Side chain substitutions in a minibinder for an RGS domain-containing protein

The target was an RGS domain-containing protein from Clupeocephala, modelled with this sequence: MMHSEQIRHDSTLSHHPRSVSGVEMRKRQAAHIEAPPQAPGQPRPNTCCLCWCGCCKCLWNEDRIERSERQTCTKMDSIEAAEEQHPSLEEVLSWARSFEMMLRSLEGREIFREFLRSEYSEDNLLFWLACEDLKKETNPSVVDEKARIIYEDYVSILSPKEVSLDSRVREGINQSLAEPSNLMYEEAQLQIYTLMHRDSFPRFLNSSVYRDLLASRRRTCLDT

The starting design was a 64-residue minibinder: MILTAENLDNFMIFLRSVKAEVGSEAVADFERELEEKGIKSYKDLKMMKQKLHEILMAYRARQQ

The predicted pose of the binder on its target:
């Protein structure tokens, strides 16, 4: 179901514009970087960094989470209780049905990252996210800069963050370094996505990290 | 994740690079641990690569 080149499923490119002529991945994927905007209780967070520079340490936006759920719960009750239901039971269940749905969720990526850290494979997710970010970039000098950072961090065999790539894929990347493009990592990104989907993701679904969260949401849902 | 021969080859290149910078003595205990434990999984590879990186970073910090 993944984005396969022949079909434009927005599986790997999340809500990106389908600007392609059938090139990259169709999609979709992608990182769903943004939760829907939350209306009123919307705070003004300003320390969250979503880019791939070394200062990106705030993938959990506590202020936004605190506000984002209040619009949907009118039946019961206290707004404080409602605000603490994110991610919802339904969202957590959807992750087991679709790896793409989990990667589109900020909360999904954070909890999956926690699991990957315990397996020393968090760099696979970080690489994938960096490639998603590069694909959205249109300024050639920024494309060049980001592409070289991704190479240095995740492709170079001298990096402790190196991800496992087939030699053919690595060679294609090496050939693209002379003129980087925003799509130069597409094949590597798909390889790493597929690896996570076949390998880490099943173990995540059986882990205490996921199962405890699911159980917590089932208890909360029954109590509301 | 399956450990491949290419993963191991690249790790050895990294080890040689670090050893050339920090010297044989600085990695001697690491190499002894590596020989005794081996690398049996991708997780082992990443753990060992991180340890080696930490040795390199500690050496570089002392050079400042």
């Amino acid at each position: 179901m993944m984005h396969s080149e022949q079909i434009r499923h927005d599986s790997t490119l999340s809500h990106h514009p389908r600007s392609v002529s059938g090139v990259e991945m169709r999609k979709r994927q992608a990182a769903h970087i943004e939760a829907p905007p939350q209306a009123p209780g919307q705070p003004r967070p300003n320390t969250c960094c979503l880019c791939w520079c070394g200062c990106c340490k705030c993938l959990w936006n506590e202020d936004r989470i605190e506000r984002s759920e209040r619009q949907t719960c009118t039946k019961m009750d206290s707004i404080e209780a409602a605000e603490e239901q994110h991610p919802s039971l339904e969202e957590v269940l959807s992750w087991a049905r679709s790896f793409e749905m989990m990667l589109r969720s900020l909360e999904g990526r954070e909890i999956f990252r926690e699991f990957l850290r315990s397996e020393y494979s968090e760099d696979n997710l970080l690489f994938w996210l960096a490639c998603e970010d590069l694909k959205k970039e249109t300024n050639p000098s920024v494309v060049d800069e980001k592409a070289r950072i991704i190479y240095e961090d995740y492709v170079s065999i001298l990096s402790p963050k190196e991800v496992s790539l087939d030699s053919r894929v690595r060679e294609g990347i090496n050939q693209s370094l002379a003129e980087p493009s925003n799509l130069m990592y597409e094949e590597a990104q798909l390889q790493i996505y597929t690896l996570m989907h076949r390998d880490s993701f099943p173990r995540f679904l059986n882990s205490s990290v996921y199962r405890d969260l699911l159980a917590s949401r089932r208890r909360t849902c029954l109590d509301t | 994740m399956i450990l491949t021969a290419e993963n191991l080859d690249n790790f050895m290149i990294f080890l040689r690079s670090v050893k050339a910078e920090v010297g044989s003595e600085a990695v001697a205990d690491f190499e002894r641990e590596l020989e005794e434990k081996g690398i049996k999984s991708y997780k082992d590879l990443k753990m060992m690569k991180q340890k080696l990186h930490e040795i390199l970073m500690a050496y570089r910090a002392r050079q400042q």

Every structure and outcome here came from computer prediction, and none from a laboratory measurement.

The first variant combined F14Q and K43D, and the predicted consequence was greatly weakened binding. In the starting design, Phe14 on helix 1 rested against the target's Leu158, and Lys43 on helix 3 against the target's Tyr120. Both replacements offered less hydrocarbon surface, which may have mattered, but the variant could not be placed reliably on the target. The starting design remained the parent, the best design so far and the basis for the next variant.

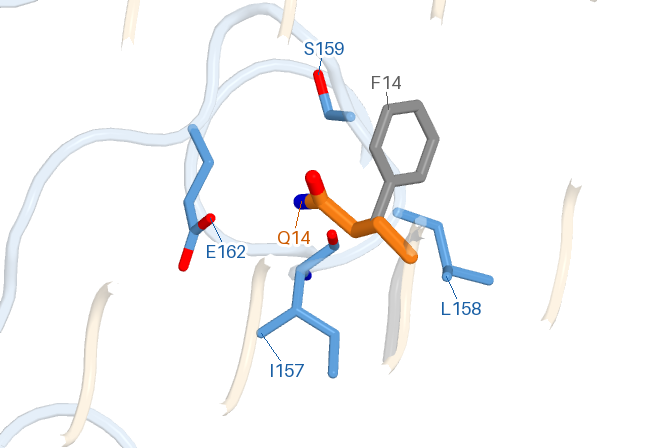
F14Q beside target residues Ile157, Leu158, Ser159 and Glu162, with the old side chain in gray, the new one in orange and the target's residues in blue. The close-ups each come from a single predicted structure, whose polar contacts are dashed; the discussion ignores those that don't recur across predictions.

Of the parent and the E6R, K49E variant, the better predicted binder was the parent, by far. Its Glu6, on helix 1, touched the target's Ser167. Its Lys49, on helix 3, formed a salt bridge with the target's Glu162, lay against Pro160 and hydrogen bonded to the backbone of Ile157 and Ser159. Glutamate at position 49 could repel Glu162 and cannot donate those hydrogen bonds. Still, both charges were reversed together and no dependable complex emerged, so neither could be singled out.

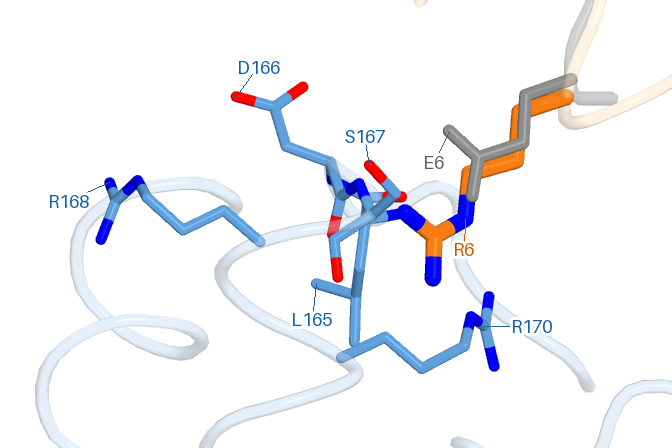
E6R with the target stretch from Leu165 to Arg168, and Arg170.

Introducing E6Y and K43N sharply lowered predicted affinity, and the pair was dropped. A bulky ring replaced the glutamate next to the target's Ser167, and a short amide replaced the lysine next to the target's Tyr120. Crowding at the first site or lost reach at the second would be plausible causes, though the variant's position was too uncertain to tell.

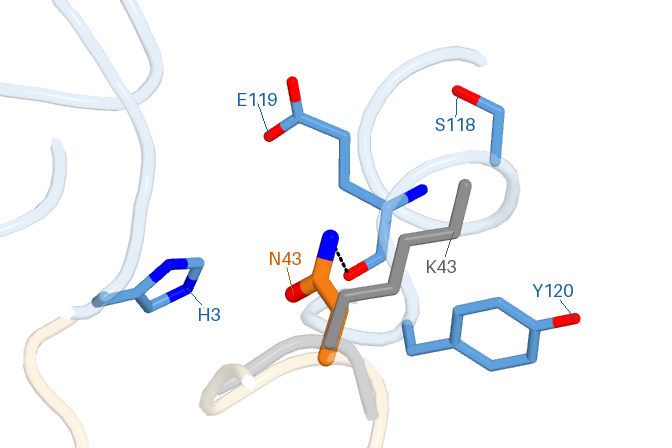
K43N with target residues His3, Ser118, Glu119 and Tyr120.

The binder was next altered by R16Q, V18I and M47K, and its predicted grip on the target tightened. Positions 16 and 18, on helix 1, had no consistent contact with the target before or after. On helix 3, Lys47 lay against the target's Tyr120 as Met47 had, a role that lysine's long hydrocarbon stem can fill. The binder shifted, and its Lys49 came away from the target's Pro160. These contacts did not explain the gain. All three substitutions were carried forward in the new parent.

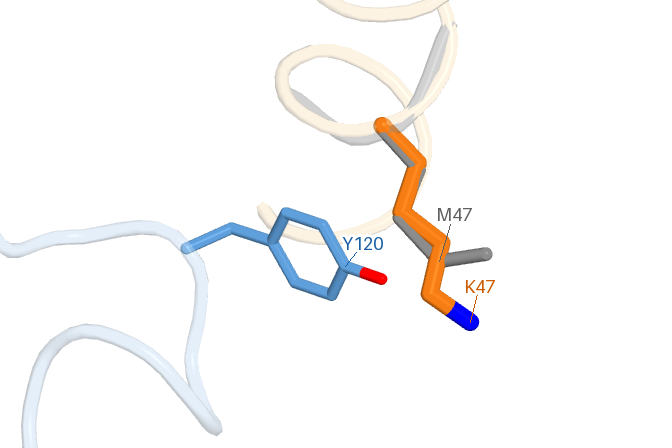
M47K beside the target's Tyr120.

With N10M, A20T and E21H, modelled engagement of the target waned steeply, so the parent stayed. Of these helix 1 residues, only Asn10 had a regular partner, the target's Ile157. Methionine might seem a natural neighbor for isoleucine, yet the variant had no well-defined placement. The longer side chain may have fitted poorly, or the other substitutions may have disturbed the helix.

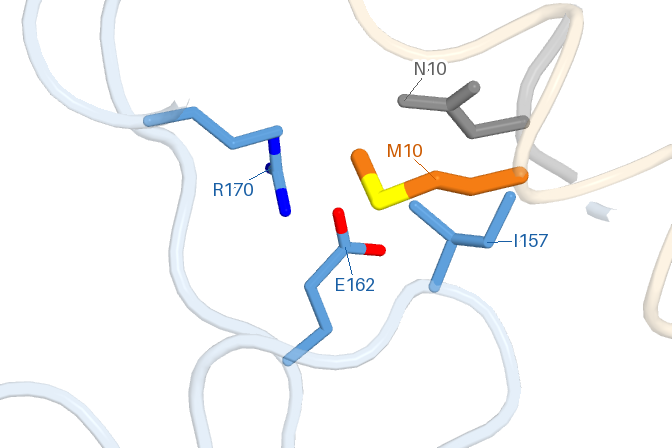
N10M with target residues Ile157, Glu162 and Arg170.

Predicted affinity following E6Y and E21V decreased greatly relative to the parent. In this parent, Glu6 hydrogen bonded to the target's Ser167. Tyr6 instead leaned on that serine and hydrogen bonded to the target's Arg170, while the binder moved and its Lys49 regained the target's Pro160. Position 21 stayed out of the interface. New contacts were evidently no guarantee of a better design, and neither substitution was kept.

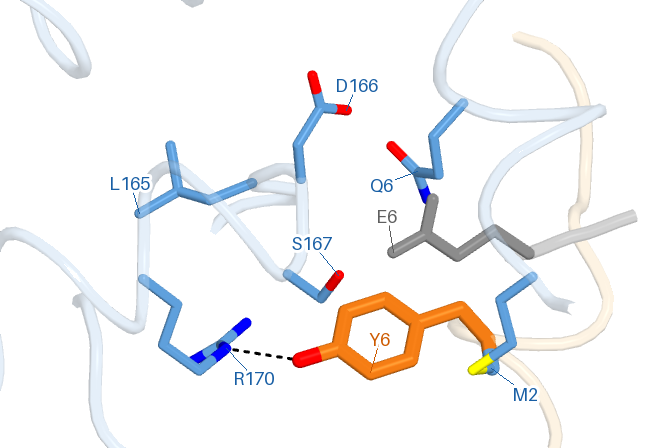
E6Y among target residues including Leu165, Asp166, Ser167 and Arg170.

The computed consequence of Y42F and K43V, both on helix 3, was much weaker binding. Phe42 met the target's Ser164 as Tyr42 had. Lys43 had spanned the target's Glu119 and Tyr120, whereas Val43 reached only Tyr120. As the binder shifted, its Phe14 left the target's Pro160 and its Lys49 gained a hydrogen bond to the backbone of the target's Ile157. Losing a long, positive side chain beside Glu119 may have hurt, but so may losing the tyrosine hydroxyl. The parent was retained.

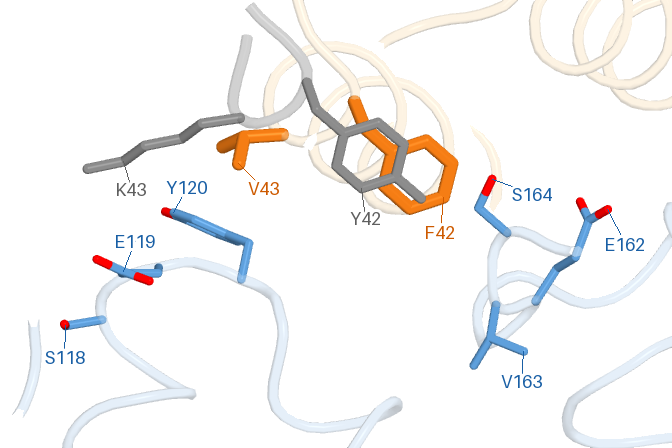
Y42F and K43V with target residues Ser118 to Tyr120 and Glu162 to Ser164.

Between the parent and the Y42K, K46R variant, the predictions strongly preferred the parent. Its Tyr42 sat against the target's Ser164, and its Lys46, a turn further along helix 3, made a salt bridge with the target's Asp123 and a hydrogen bond to the backbone of Glu162. Arginine kept the charge in a larger group, while Lys42 exchanged a ring for another positive charge. Without a trustworthy model of the complex, the cause remained open.

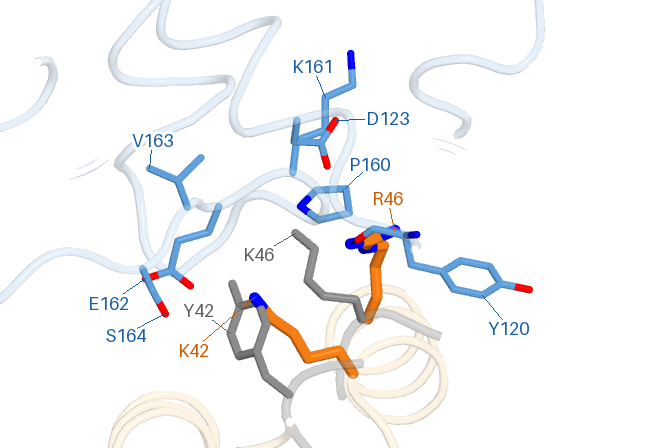
K46R and Y42K with target residues Tyr120, Asp123 and Pro160 to Ser164.

Introducing E21P, K49F and R60N lowered expected affinity by a wide margin, and the variant was discarded. Phenylalanine could supply neither Lys49's salt bridge to the target's Glu162 nor its hydrogen bond to the backbone of Ser159. The binder's Glu21 and Arg60 had no lasting target contacts, although proline could have distorted helix 1. No reliable bound arrangement was found. As with K49E, the result suggested a need for Lys49 without isolating it.

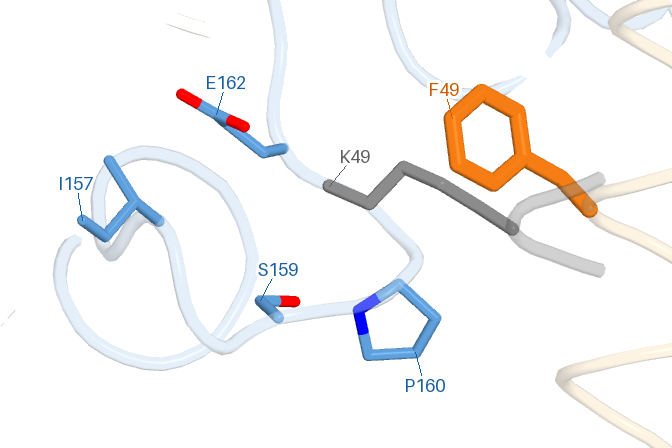
K49F with target residues Ile157, Ser159, Pro160 and Glu162.

When the binder was altered by I13Q and E21V, its modelled grip loosened. Gln13, on helix 1, still touched the target's Ile157 as Ile13 had, but a polar amide is probably a poorer match for that nonpolar side chain. The binder moved, and its Glu6 kept touching the target's Ser167 while losing the hydrogen bond. Val21 found no regular partner, though an indirect effect on the helix was possible. The parent was unchanged.

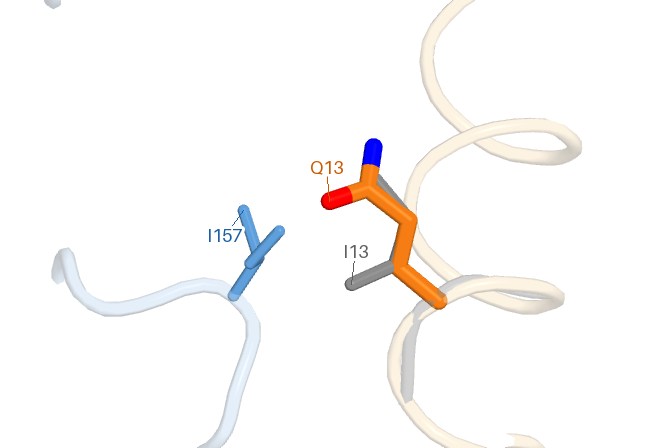
I13Q beside the target's Ile157.

Predicted engagement of the target by the M1L, S17V, Y42K variant fell far below the parent's. Met1, in the binder's opening loop, had lain against the target's Ser164 and Leu195 and used its backbone to hydrogen bond to Asp199. Leu1 only grazed Leu195 and Asp199. On helix 1, Val17 settled against the target's Leu158, which Ser17 had just brushed. Lys42 hydrogen bonded to the target's Ser164, but the binder's Asn7 lost its own bond to that serine, and Phe14 lost the target's Pro160. The losses may have outweighed the gains, and nothing was carried forward.

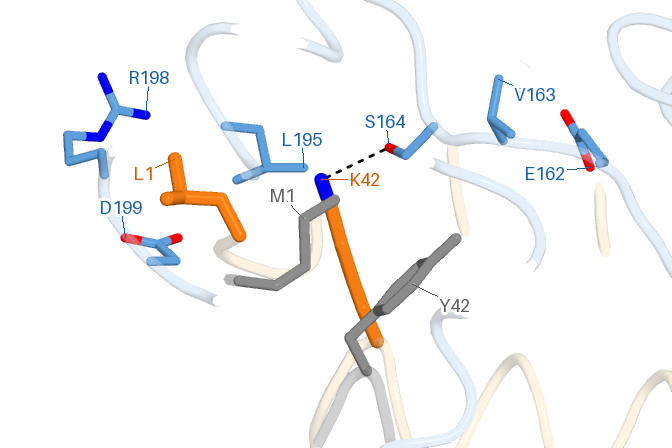
M1L and Y42K with target residues including Glu162, Ser164, Leu195 and Asp199.

Following M1Q and S17N, predicted affinity increased over the parent's. Gln1 no longer lay against the target's Ser164, but it kept the Leu195 contact and the backbone hydrogen bond to Asp199, and added a hydrogen bond to the target's Asn124. Glutamine has roughly methionine's reach with a polar tip, which may suit this mixed surface. In the shifted complex, Asn17 also made fuller contact with the target's Leu158 than serine had. Either substitution could have supplied the gain, and this variant became the parent.

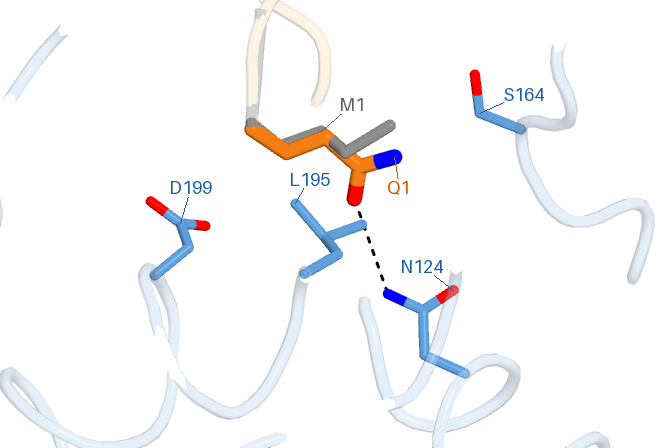
M1Q with target residues Asn124, Ser164, Leu195 and Asp199.

The predicted consequence of L3S, I13F and K47L was severely weakened binding, and the parent stood. Its Leu3, in the opening loop, had no stable target contact, while Ile13 met the target's Ile157 and Lys47 the target's Tyr120. A phenyl ring at position 13 may have been too bulky, but the variant had no convincing placement in which to check this.

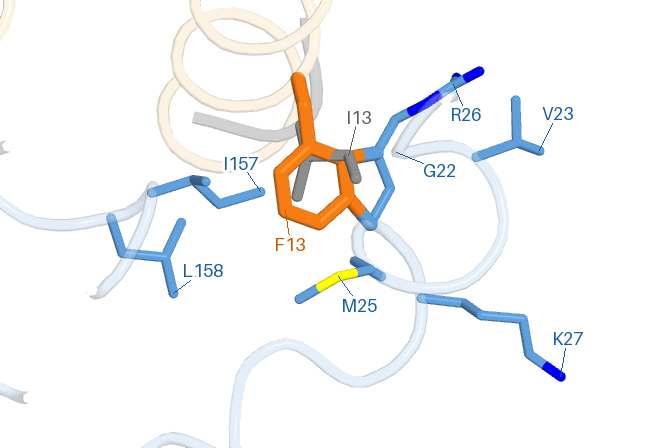
I13F with target residues including Met25, Arg26, Ile157 and Leu158.

Of the parent and the D9N, A58E variant, neither was clearly the better predicted binder. Position 9 on helix 1 lost a negative charge and position 58 on helix 3 gained one. The binder shifted, but neither position consistently touched the target before or after, which probably explained the tolerance. The parent was kept.

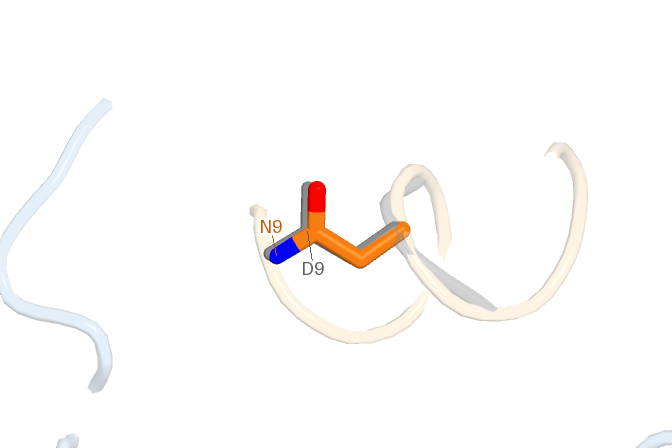
D9N on the binder, with no target residue near enough to be drawn.

Introducing I2L, K46Y and K47L kept predicted affinity about the same. Leu2, like Ile2, stayed off the interface, and Leu47 took over lysine's contact with the target's Tyr120. Tyr46 also lay against Tyr120, giving up Lys46's salt bridge to the target's Asp123 and its hydrogen bonds to the backbone of Pro160 and Glu162.

The interface rearranged around them. The binder's Gln1 and Asn10 gained hydrogen bonds to the target's Ser164 and Glu162, respectively, and its Lys49 met Pro160. Meanwhile the binder's Phe14, Tyr42 and Lys43 parted from the target's Ser159, Ser164 and Glu119, respectively. Gains may have balanced losses, and the substitutions were not adopted.

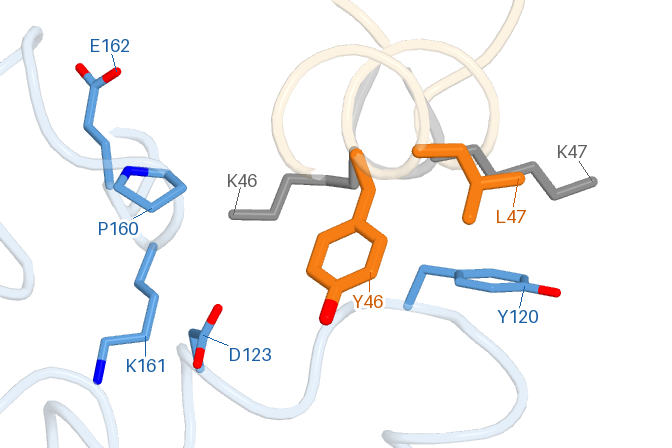
K46Y and K47L with target residues Tyr120, Asp123 and Pro160 to Glu162.

The binder was altered by I2P and S24D, and its computed grip stayed much as it was. Position 2 in the opening loop and position 24 on helix 2 made no persistent target contact in either design, although the binder shifted. Loops often accommodate proline more easily than helices do, which may have applied here. The parent remained in place.

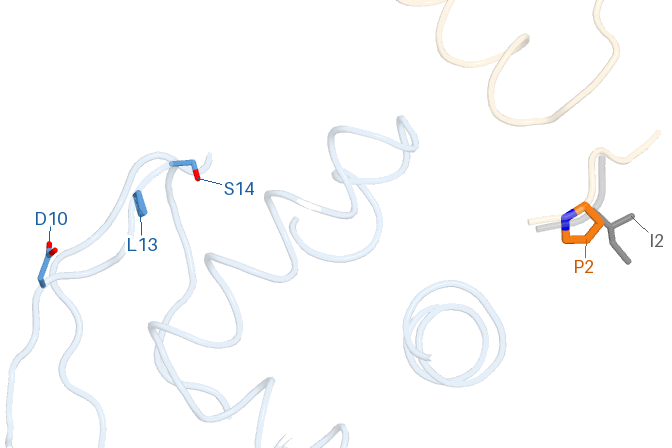
I2P with target residues Asp10, Leu13 and Ser14.

Modelled engagement of the target by the E6Q, L8N, F14M variant persisted almost unchanged. On helix 1, Gln6 preserved the hydrogen bond to the target's Ser167, suggesting that it needed no negative charge. Asn8 lost Leu8's contact with the target's Arg18, and Met14 reached only the target's Leu158, where Phe14 had also covered Ser159 and Pro160. The binder's Tyr42 and Lys43 left the target's Ser164 and Glu119. In possible compensation, its Gln1 and Asn10 hydrogen bonded to the target's Ser164 and Glu162, and its Lys46 met Tyr120. The variant did not replace the parent.

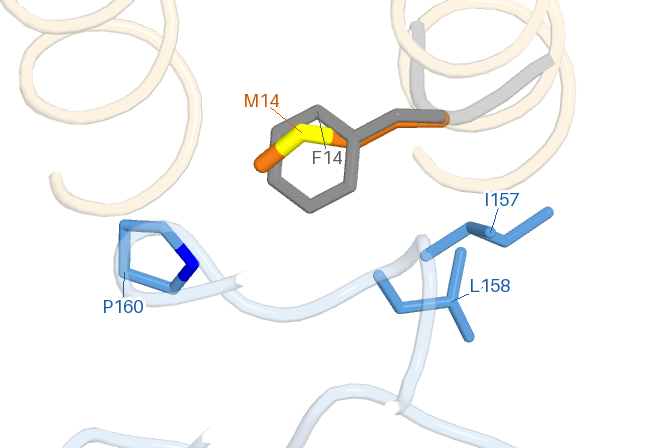
F14M with target residues Ile157, Leu158 and Pro160.

The best design overall carried M1Q, R16Q, S17N, V18I and M47K. It had a confidently modelled interface and was predicted to bind far better than the starting design.

Its sequence was: QILTAENLDNFMIFLQNIKAEVGSEAVADFERELEEKGIKSYKDLKKMKQKLHEILMAYRARQQ

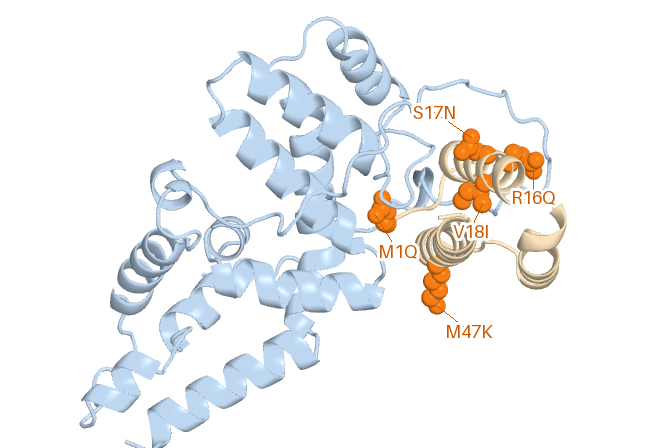
The whole final complex, with the target in pale blue, the binder in pale orange and the side chains that differ from the start as orange spheres.

Because substitutions always came in groups, the preferences at single positions are inferences. At binder position 1, the predictions favored a long side chain with a polar tip, with glutamine reaching the target's Asn124 and Leu195 while its backbone held Asp199. On helix 1, they favored hydrogen bonding groups at positions 6 and 7 for the target's Ser167 and Ser164, with glutamate or glutamine acceptable at 6. Further along, the binder's Asn10 and Ile13 covered the target's Ile157, and its Phe14 and Asn17 covered Leu158. Methionine, also nonpolar, was tolerated at 14.

On helix 3, the predictions favored Tyr42 by the target's Ser164, Lys43 across Glu119 and Tyr120, and Lys49 paired with Glu162 and the nearby backbone. The binder's His53 touched the target's Pro160 but was never varied. Positions 46 and 47 allowed either two lysines, meeting the target's Asp123 and Tyr120, or tyrosine and leucine, both against Tyr120.

The predictions went against variants that replaced the binder's Tyr42, Lys43 or Lys49, put tyrosine or arginine at 6, or exchanged Ile13 for a polar or bulkier residue. Every variant that changed the binder's Glu21 also fared worse, but always alongside an interface substitution, so its own role stayed unresolved.